The target is a FimD/PapC C-terminal domain-containing protein from *Arsenophonus*, and the sequence used may be one domain of a longer chain. FimD and PapC are outer-membrane ushers that help assemble bacterial pili.

Target: MAIAHFATQIGYRVIFKLQHHSEAIPFGAMATLTDKTTITTSGIVDDQQQLYLTGVPVQGEFLITAGNNHNNYRCTYALPHDAILAKVHKITAVCQ

The site is mainly strand surface: Ile15, Gly28, Met30, Ser42 to Asp46, Gln50, Tyr52 and Thr54, with Phe27 and Asp47 in loops. It offers greasy patches, an aromatic ring, exposed strand backbone and two neighbouring acids, Asp46 and Asp47.

The binder is a nanobody, numbered sequentially along its chain.

Starting nanobody: QVQLVESVGGLVQPGDSLRLSCAASGPTSRILVMAWFRQVPGKEREFVSHINILGKTNYADSVEGRFTISRDSAKRTVYLQMNTLAPEDTAAYYCAAGRLSGGGPIPAELVASWGQGTLVTVSS

Modelled complex:
């Protein structure tokens, strides 16, 4: 069984600024980023619509769930072409 | 402003155990993760362990299996149980609080508040 702590994952470190057209995503909501069927990283939405994730691919999507899974947000993002692994990037994720 | 106060550290023998605590006060509602870092003189502060508000923990490879982080959220206190201490564990230990919680160790530059530090010395 693989170790589930994400300290050894290869990928980018990103602070996402979350945008949703109609409402703020709830503070404390859990975000999961999945490669195929395996969750590769997770994080918690803060009170300023920010989400910190590690092991982030250059582009993709992640799911945010709140409450009893009745509030789901699908968020998409792309890192800049010149992203580097040593830096924490701050980018926008658009959520539906 | 969030304030963090660590317990007094100590001087111990190799193989001993020591438990550190850190009490958080002030506006703690935005804190998503509590962590321990340590620093040996002449080196950069290094991550030891963290625990987030969902209870998920993370450990540096050098301490995994020997150290355990826990919390008492009713009193806003985080603990570090350090077992099987060795001379290489000698360091100033810092409590840290973060407003951002991801899947990996919180980087020092993203820490929102630091404690004053407490010295742990393991004799050689």
């Amino acid at each position: 069984m693989a170790i589930a702590h994400f300290a050894t994952q290869i990928g980018y470190r990103v602070i996402f600024k979350l945008q949703h057209h109609s409402e703020a995503i709830p503070f404390g909501a859990m975000a999961t980023l999945t490669d195929k069927t395996t969750i590769t990283t997770s994080g918690i939405v803060d009170d300023q619509q920010q989400l910190y994730l590690t092991g982030v691919p250059v582009q993709g999507e992640f799911l945010i769930t709140a409450g009893n899974n009745h509030n789901n947000y699908r968020c998409t993002y792309a890192l800049p072409h010149d992203a580097i692994l040593a830096k924490v990037h701050k980018i926008t994720a658009v959520c539906q | 402003q969030v304030q963090l106060v660590e317990s007094v550290g100590g001087l111990v023998q190799p193989g001993d155990s020591l438990r550190l605590s850190c009490a958080a006060s002030g506006p703690t509602s935005r804190i998503l993760v509590m962590a321990w870092f340590r620093q040996v003189p002449g080196k950069e502060r290094e991550f030891v362990s963290h625990i987030n508000i969902l209870g998920k923990t993370n450990y540096a490879d050098s301490v995994e299996g020997r150290f355990t982080i826990s919390r008492d959220s009713a009193k806003r206190t985080v603990y570090l149980q350090m077992n099987t201490l060795a001379p290489e564990d000698t360091a100033a230990y810092y409590c840290a609080a973060g407003r951002l919680s991801g899947g990996g160790p919180i980087p020092a530059e993203l820490v929102a508040s630091w404690g004053q530090g407490t010295l742990v010395t393991v004799s050689s």

In its modelled complex, CDR1 places Arg30 against the target's Asp47 and Leu32 over Phe27, Ile44 and Asp46. CDR2 covers Ile44 with Asn52, Ile53 and Leu54. CDR3 supplies the rest, including backbone pairing with the strand at Ser42 and Ile44. Nobody has measured binding for these designs: every structure and every outcome here is computed. Each step tests replacements on the template, the best design so far.

### Step 1: Arg99Gln, Leu100Ile, Gly104Thr

All three binder residues lie in CDR3. In the template, Arg99 lightly meets the target's Asp46 and Gln48, Leu100 rests on Ile15 and Asp46, and the backbone of Gly104 hydrogen-bonds to Thr54.

Predicted binding is reduced, and the template stays. Thr104 still hydrogen-bonds to Thr54 and adds packing there, while Ile100 trades Asp46 for Tyr52. Gln99 lacks arginine's positive charge, which may matter beside the acids, but the combination leaves the cause open.

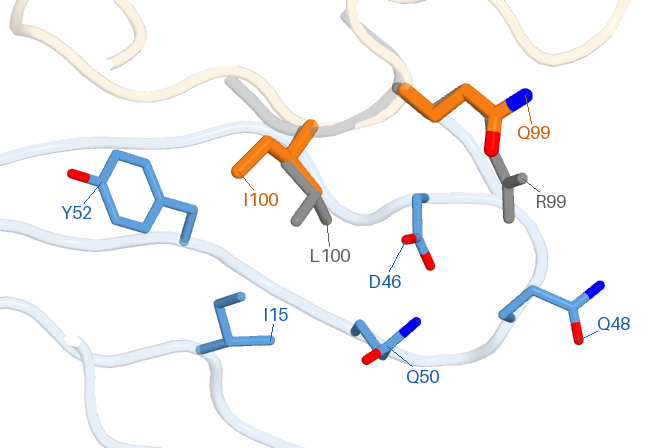
Close-up of Leu100Ile and Arg99Gln near the target's Ile15, Asp46, Gln48, Gln50 and Tyr52, with the old side chains gray, the new ones orange and the target's residues blue. In every panel, a dashed line is a polar contact in that particular model; some don't hold up in repeat predictions, and the text doesn't count them.

### Step 2: Ser29Ile, Leu100Asp, Glu109Ala

Ser29, in CDR1, grazes the target's Phe27. Leu100 covers Ile15 and Asp46, and Glu109, also in CDR3, sits near Arg13 and Val88.

This variant is predicted to bind far more weakly, so the template is kept. Its modelled pose is too uncertain for contacts to be read. A likely contributor is Asp100, which would set a negative charge near the target's own Asp46.

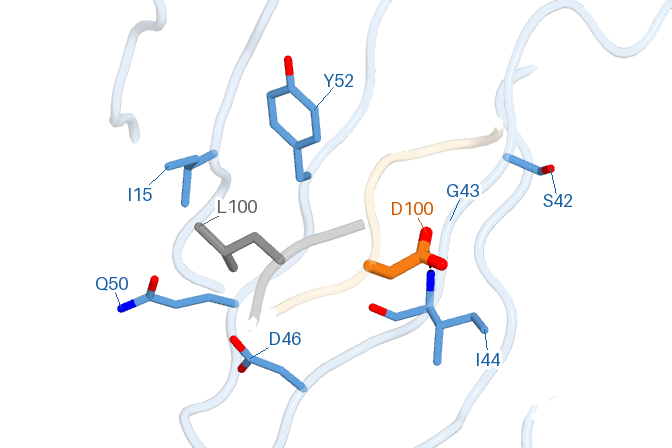
Close-up of Leu100Asp with the target's Ile15, Ser42, Gly43, Ile44, Asp46, Gln50 and Tyr52.

### Step 3: Arg99Val, Leu100Gly, Pro107Thr

The same Arg99 and Leu100 change again, now with Pro107, a CDR3 residue lying against the target's Tyr52.

The result ranks far lower and is not carried forward. Again the model gives no dependable contacts. Glycine has no side chain with which to replace leucine's cover over Ile15, a plausible part of the loss, though the three replacements cannot be separated.

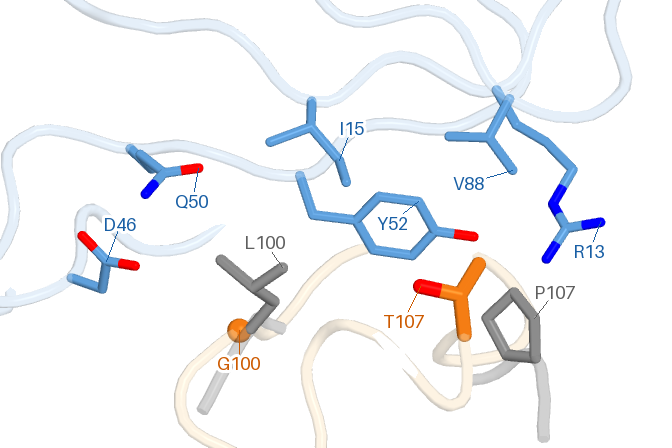
Close-up of Pro107Thr and Leu100Gly with the target's Arg13, Ile15, Asp46, Gln50, Tyr52 and Val88.

### Step 4: Arg30Lys, Gly104Ser

Arg30 forms a salt bridge with the target's Asp47, and Gly104 offers its backbone to Thr54.

Predicted binding is essentially unchanged, and the template stays as it was. Lys30 keeps the salt bridge, as expected when one positive side chain replaces another. Ser104 keeps a hydrogen bond to Thr54 and packs against it.

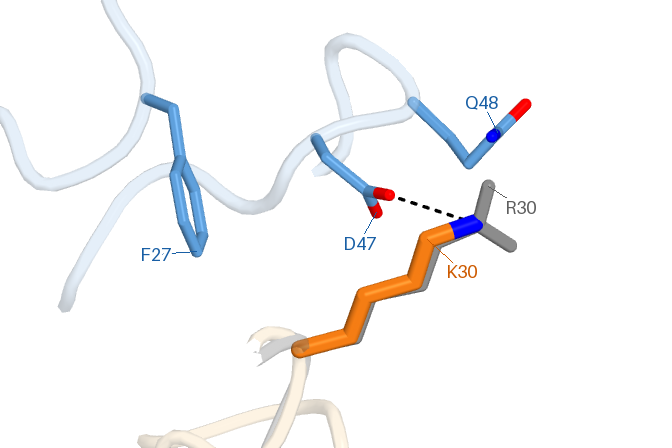
Close-up of Arg30Lys with the target's Phe27, Asp47 and Gln48.

### Step 5: Arg30Lys, Ser101Val

Arg30Lys returns, paired with a replacement at CDR3 residue 101. Ser101 pairs backbone to backbone with the target's Ile44 and also packs against it.

Once more the ranking hardly moves, and the template is retained. Both Lys30 and Val101 preserve the contacts of the residues they replace. Elsewhere Leu54 gains Met30, while Gly104 loses its hydrogen bond to Thr54 and Leu110 loses Ile15. These gains and losses may roughly cancel.

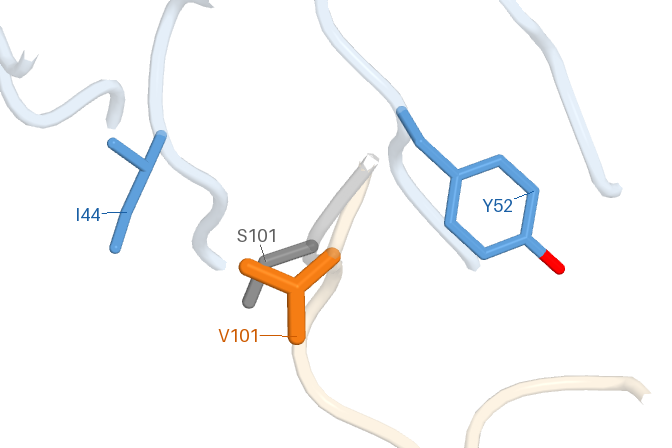
Close-up of Ser101Val with the target's Ile44 and Tyr52.

### Step 6: Pro107Gly, Leu110Ile

Both residues belong to CDR3. Pro107 lies on the target's Tyr52, and Leu110 spans Ile15 and Tyr52.

The pair is expected to be a weaker binder, so the template does not change. Gly107 only grazes Tyr52, and Ile110 reaches Tyr52 but not Ile15. Glu109 gains a salt bridge with Arg13, and Leu100 gains Tyr52, yet neither rescues the ranking. Lost nonpolar cover is the likeliest reason.

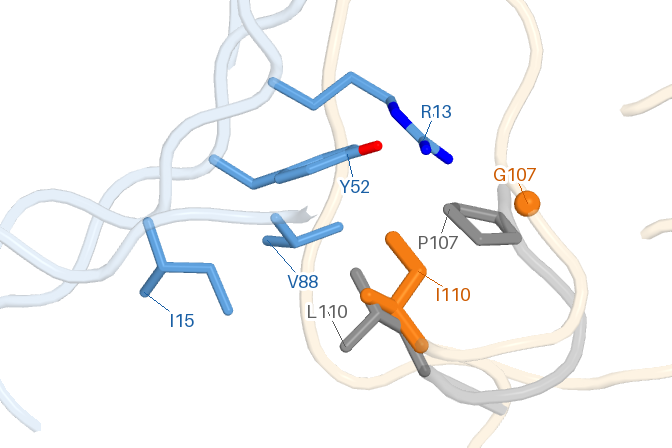
Close-up of Leu110Ile and Pro107Gly with the target's Arg13, Ile15, Tyr52 and Val88.

### Step 7: Arg30Lys, Ser101Gly, Gly104Asn

Arg30 holds the target's Asp47, Ser101 pairs with Ile44, and the backbone of Gly104 bonds to Thr54.

Predicted binding is improved, and this variant becomes the template. Asn104 hydrogen-bonds to Thr41, Thr54 and the backbone of Ser42, and packs on Thr54. Gly101 touches its surroundings only lightly, and Lys30 stays against Asp47 without a modelled salt bridge. The polar amide of asparagine probably helps, since it brings the clearest new contacts, but no variant isolates it.

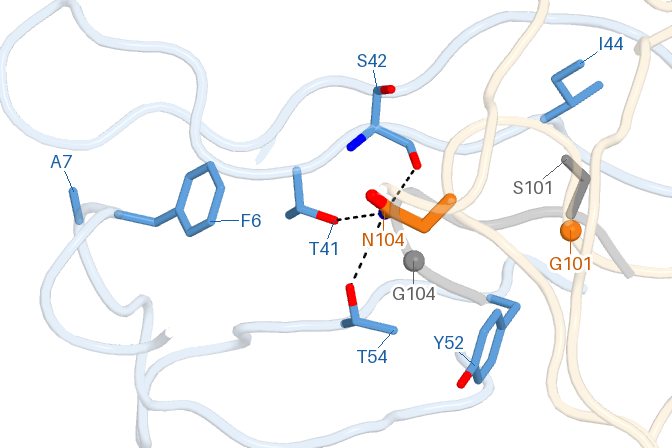
Close-up of Gly104Asn and Ser101Gly with the target's Phe6, Ala7, Thr41, Ser42, Ile44, Tyr52 and Thr54.

### Step 8: Leu54Phe, Lys56Phe, Leu100Lys

Leu54, in CDR2, covers the target's Met30 and Ile44. Nearby Lys56 makes no steady contact. Leu100 now touches Ile15, Asp46 and Gln50.

The triple replacement is predicted to bind more tightly and becomes the template. Phe54 keeps its predecessor's contacts, and Phe56 newly reaches Met30. Lys100 still packs on Ile15 and Gln50, while adding a salt bridge to Asp46 and a hydrogen bond to Gln50. Opposite charges at Asp46 and more aromatic cover on Met30 both fit the gain; their shares are unknown.

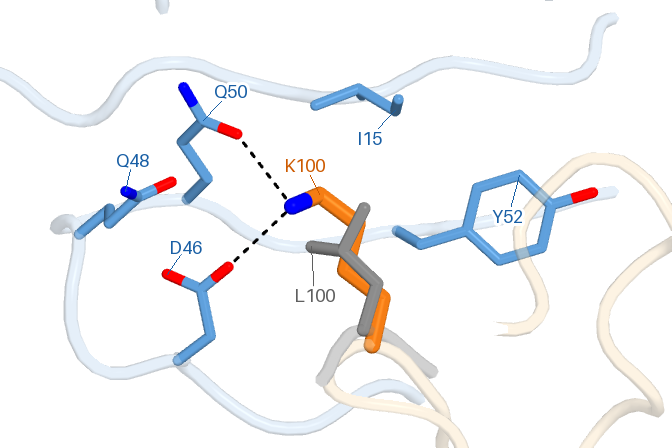
Close-up of Leu100Lys with the target's Ile15, Asp46, Gln48, Gln50 and Tyr52.

### Step 9: Asn104Ile, Ile106Arg

Asn104 hydrogen-bonds to the target's Thr41 and Thr54. Ile106, also in CDR3, packs on Tyr52.

This design ranks far lower, and the template stands. No trustworthy interface emerges from the model. Isoleucine's side chain cannot hydrogen-bond to the threonines as asparagine's does, which may explain part of the drop.

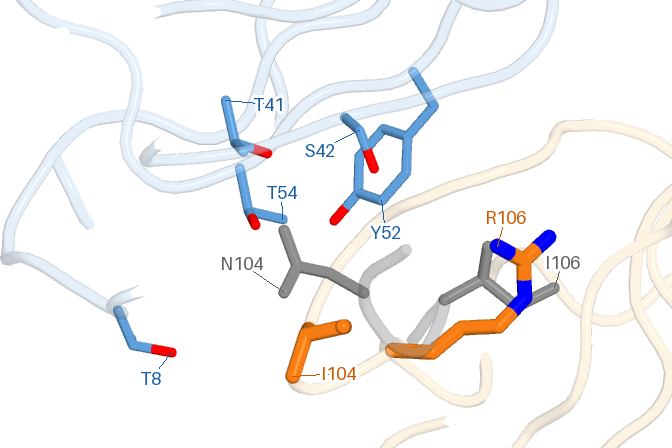
Close-up of Asn104Ile and Ile106Arg with the target's Thr8, Thr41, Ser42, Tyr52 and Thr54.

### Step 10: Phe54Pro, Gly101Asp, Ile106Leu

Phe54 covers the target's Met30 and Ile44, Gly101 pairs through its backbone with Ile44, and Ile106 lies on Tyr52.

These replacements are expected to hurt badly, and the template is unchanged. Asp101 keeps the backbone pairing, but Pro54 and Leu106 make no steady contact, and Asn52 and Ile53 also come away from Ile44. Proline's smaller, non-aromatic side chain is a plausible cause of the CDR2 loss.

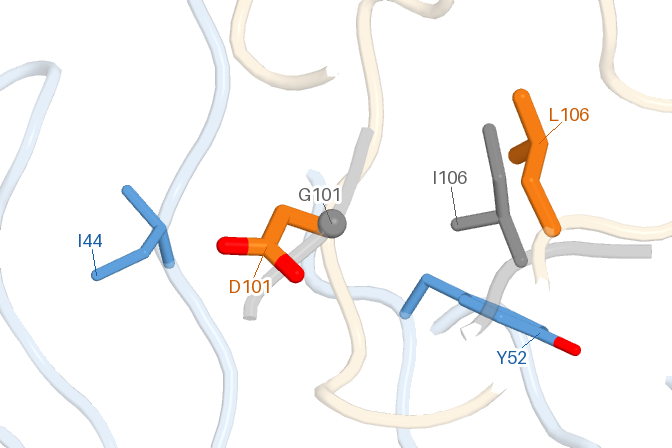
Close-up of Gly101Asp and Ile106Leu with the target's Ile44 and Tyr52.

### Step 11: Ile53Leu, Lys100Gln, Gly101Ser

Ile53, in CDR2, packs on the target's Ile44. Lys100 bridges to Asp46 and bonds to Gln50, and Gly101 pairs with Ile44.

Predicted binding is greatly reduced, leaving the template in place. Leu53 finds no steady partner, Gln100 shifts to Ile44, and Ser101 loses the backbone pairing. Lys30, Leu32 and Asn52 lose contacts too. Neutral glutamine cannot form lysine's salt bridge, one likely factor among several.

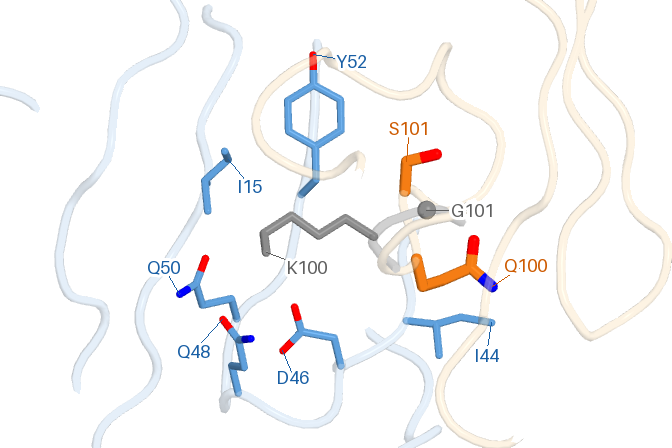
Close-up of Lys100Gln and Gly101Ser with the target's Ile15, Ile44, Asp46, Gln48, Gln50 and Tyr52.

### Step 12: Ser29Thr, Gly103Met, Ile106Tyr

Ser29 grazes the target's Phe27, Gly103 pairs through its backbone with Ser42, and Ile106 rests on Tyr52.

The variant ranks far below the template, which is kept. Thr29 behaves like serine, and Tyr106 loses its steady contact. Met103 packs on Met30, Ser42, Gly43 and Ile44 but gives up the backbone hydrogen bonds. Its bulk, where glycine had no side chain, may be what disrupts the pairing.

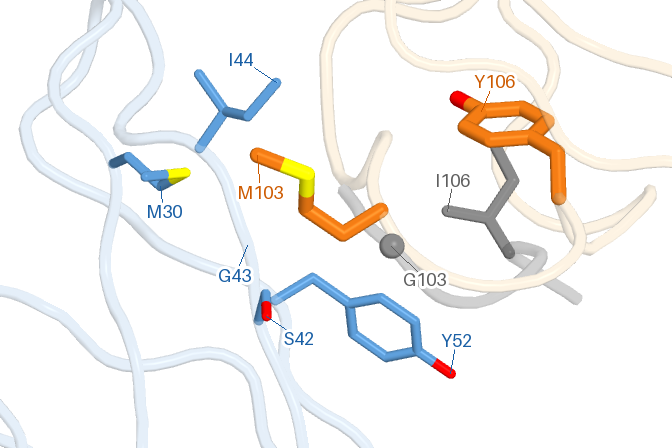
Close-up of Gly103Met and Ile106Tyr with the target's Met30, Ser42, Gly43, Ile44 and Tyr52.

### Step 13: Gly102Asn, Ile106Asn, Leu110Phe

Gly102 brushes the target's strand at Ser42 to Ile44, Ile106 packs on Tyr52, and Leu110 covers Ile15 and Tyr52.

The combination is predicted to bind more weakly, so the template remains. Asn102 gains a hydrogen bond to the backbone of Tyr52, and Phe110 holds both of leucine's contacts. Asn106, however, only skims Tyr52, perhaps because a polar side chain suits that ring less well than isoleucine.

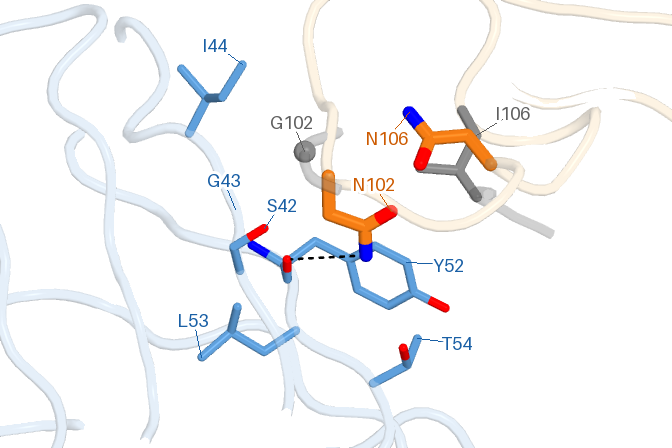
Close-up of Gly102Asn and Ile106Asn with the target's Ser42, Gly43, Ile44, Tyr52, Leu53 and Thr54.

### Step 14: Asn52Val, Lys100Ser

Asn52, in CDR2, packs on the target's Ile44, while Lys100 engages Ile15, Asp46 and Gln50.

The outcome is a large predicted loss, and the template holds. The modelled pose cannot be relied on. Serine is short and uncharged, so it cannot replace lysine's salt bridge; the effect of Val52 remains unresolved.

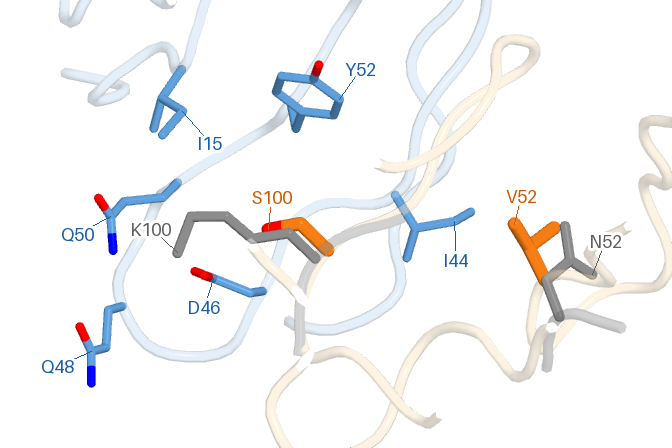
Close-up of Lys100Ser and Asn52Val with the target's Ile15, Ile44, Asp46, Gln48, Gln50 and Tyr52.

### Step 15: Phe56Lys, Pro105Ile, Pro107Lys

Phe56 packs on the target's Met30, Pro105 skims Tyr52, and Pro107 lies firmly on that ring. The first replacement restores the starting residue at position 56.

This variant is predicted to be a far weaker binder and is set aside. Its contacts cannot be read with confidence. Giving up Phe56's aromatic cover on Met30 may contribute, alongside the two proline changes.

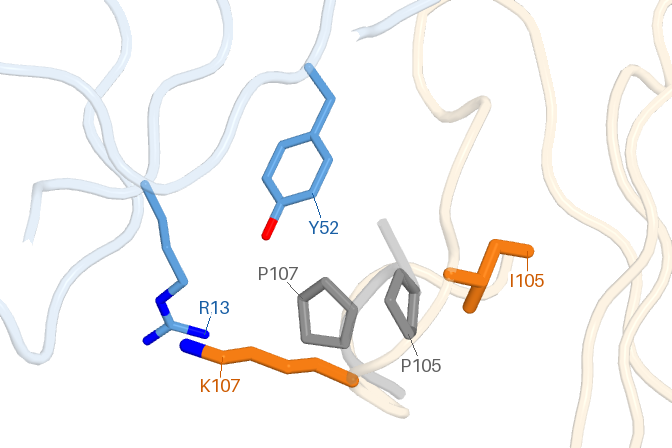
Close-up of Pro107Lys and Pro105Ile, laid onto the earlier design's pose, with the target's Arg13 and Tyr52.

### Step 16: Gly101Val, Leu110Phe

Gly101 pairs with the target's Ile44 through backbone alone, and Leu110 packs on Ile15 and Tyr52.

The pair ranks higher and becomes the template. Val101 keeps the pairing and adds side-chain packing on Ile44; Phe110 retains both of leucine's partners. Some contacts disappear: Lys100 with Gln50 packing, Asn104 with Thr41, and Ile106 with Tyr52. Extra nonpolar cover on Ile44 is a reasonable explanation for the gain.

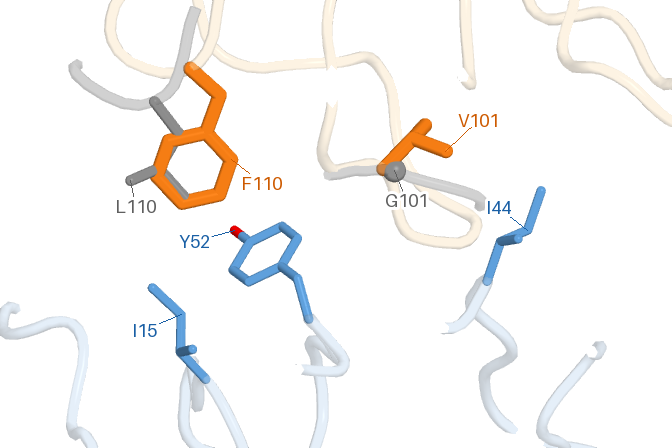
Close-up of Gly101Val and Leu110Phe with the target's Ile15, Ile44 and Tyr52.

### The best design

The template from step 16 is the overall best, and its predicted binding is far stronger than the starting nanobody's.

Final nanobody: QVQLVESVGGLVQPGDSLRLSCAASGPTSKILVMAWFRQVPGKEREFVSHINIFGFTNYADSVEGRFTISRDSAKRTVYLQMNTLAPEDTAAYYCAAGRKVGGNPIPAEFVASWGQGTLVTVSS

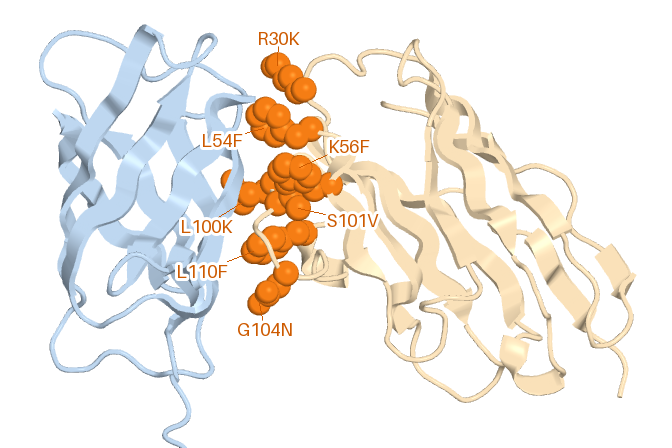
The whole final complex, with the target pale blue, the binder pale orange and the side chains that differ from the start shown as orange spheres.

### What this target wants from a binder

The predictions favor positive charge facing the acids. Position 100 suits lysine, long enough to cover Ile15 and charged to meet Asp46; designs with aspartate, glycine, glutamine or serine there all fall far behind, though always with other changes. Position 30 accepts arginine or lysine opposite Asp47. Arg99, which also bridges to Asp47 in the final model, is best kept.

CDR2 calls for nonpolar cover: phenylalanine at 54 and 56 for Met30, with Asn52 and Ile53 retained over Ile44. In CDR3, valine at 101 joins backbone pairing to packing on Ile44, although it made little difference in the starting design. Gly103 is best left small for its pairing with Ser42. Position 104 favors a polar side chain near Thr54, with asparagine in the best designs.

Around Ile15 and Tyr52, keep Pro107 and a large nonpolar residue at 110. Phenylalanine there appears in both a weaker and a stronger variant, so its own value is uncertain. Every replacement of Ile106 accompanies a loss, yet the best design no longer shows its contact with Tyr52; keeping it is prudent, for reasons the contacts do not settle.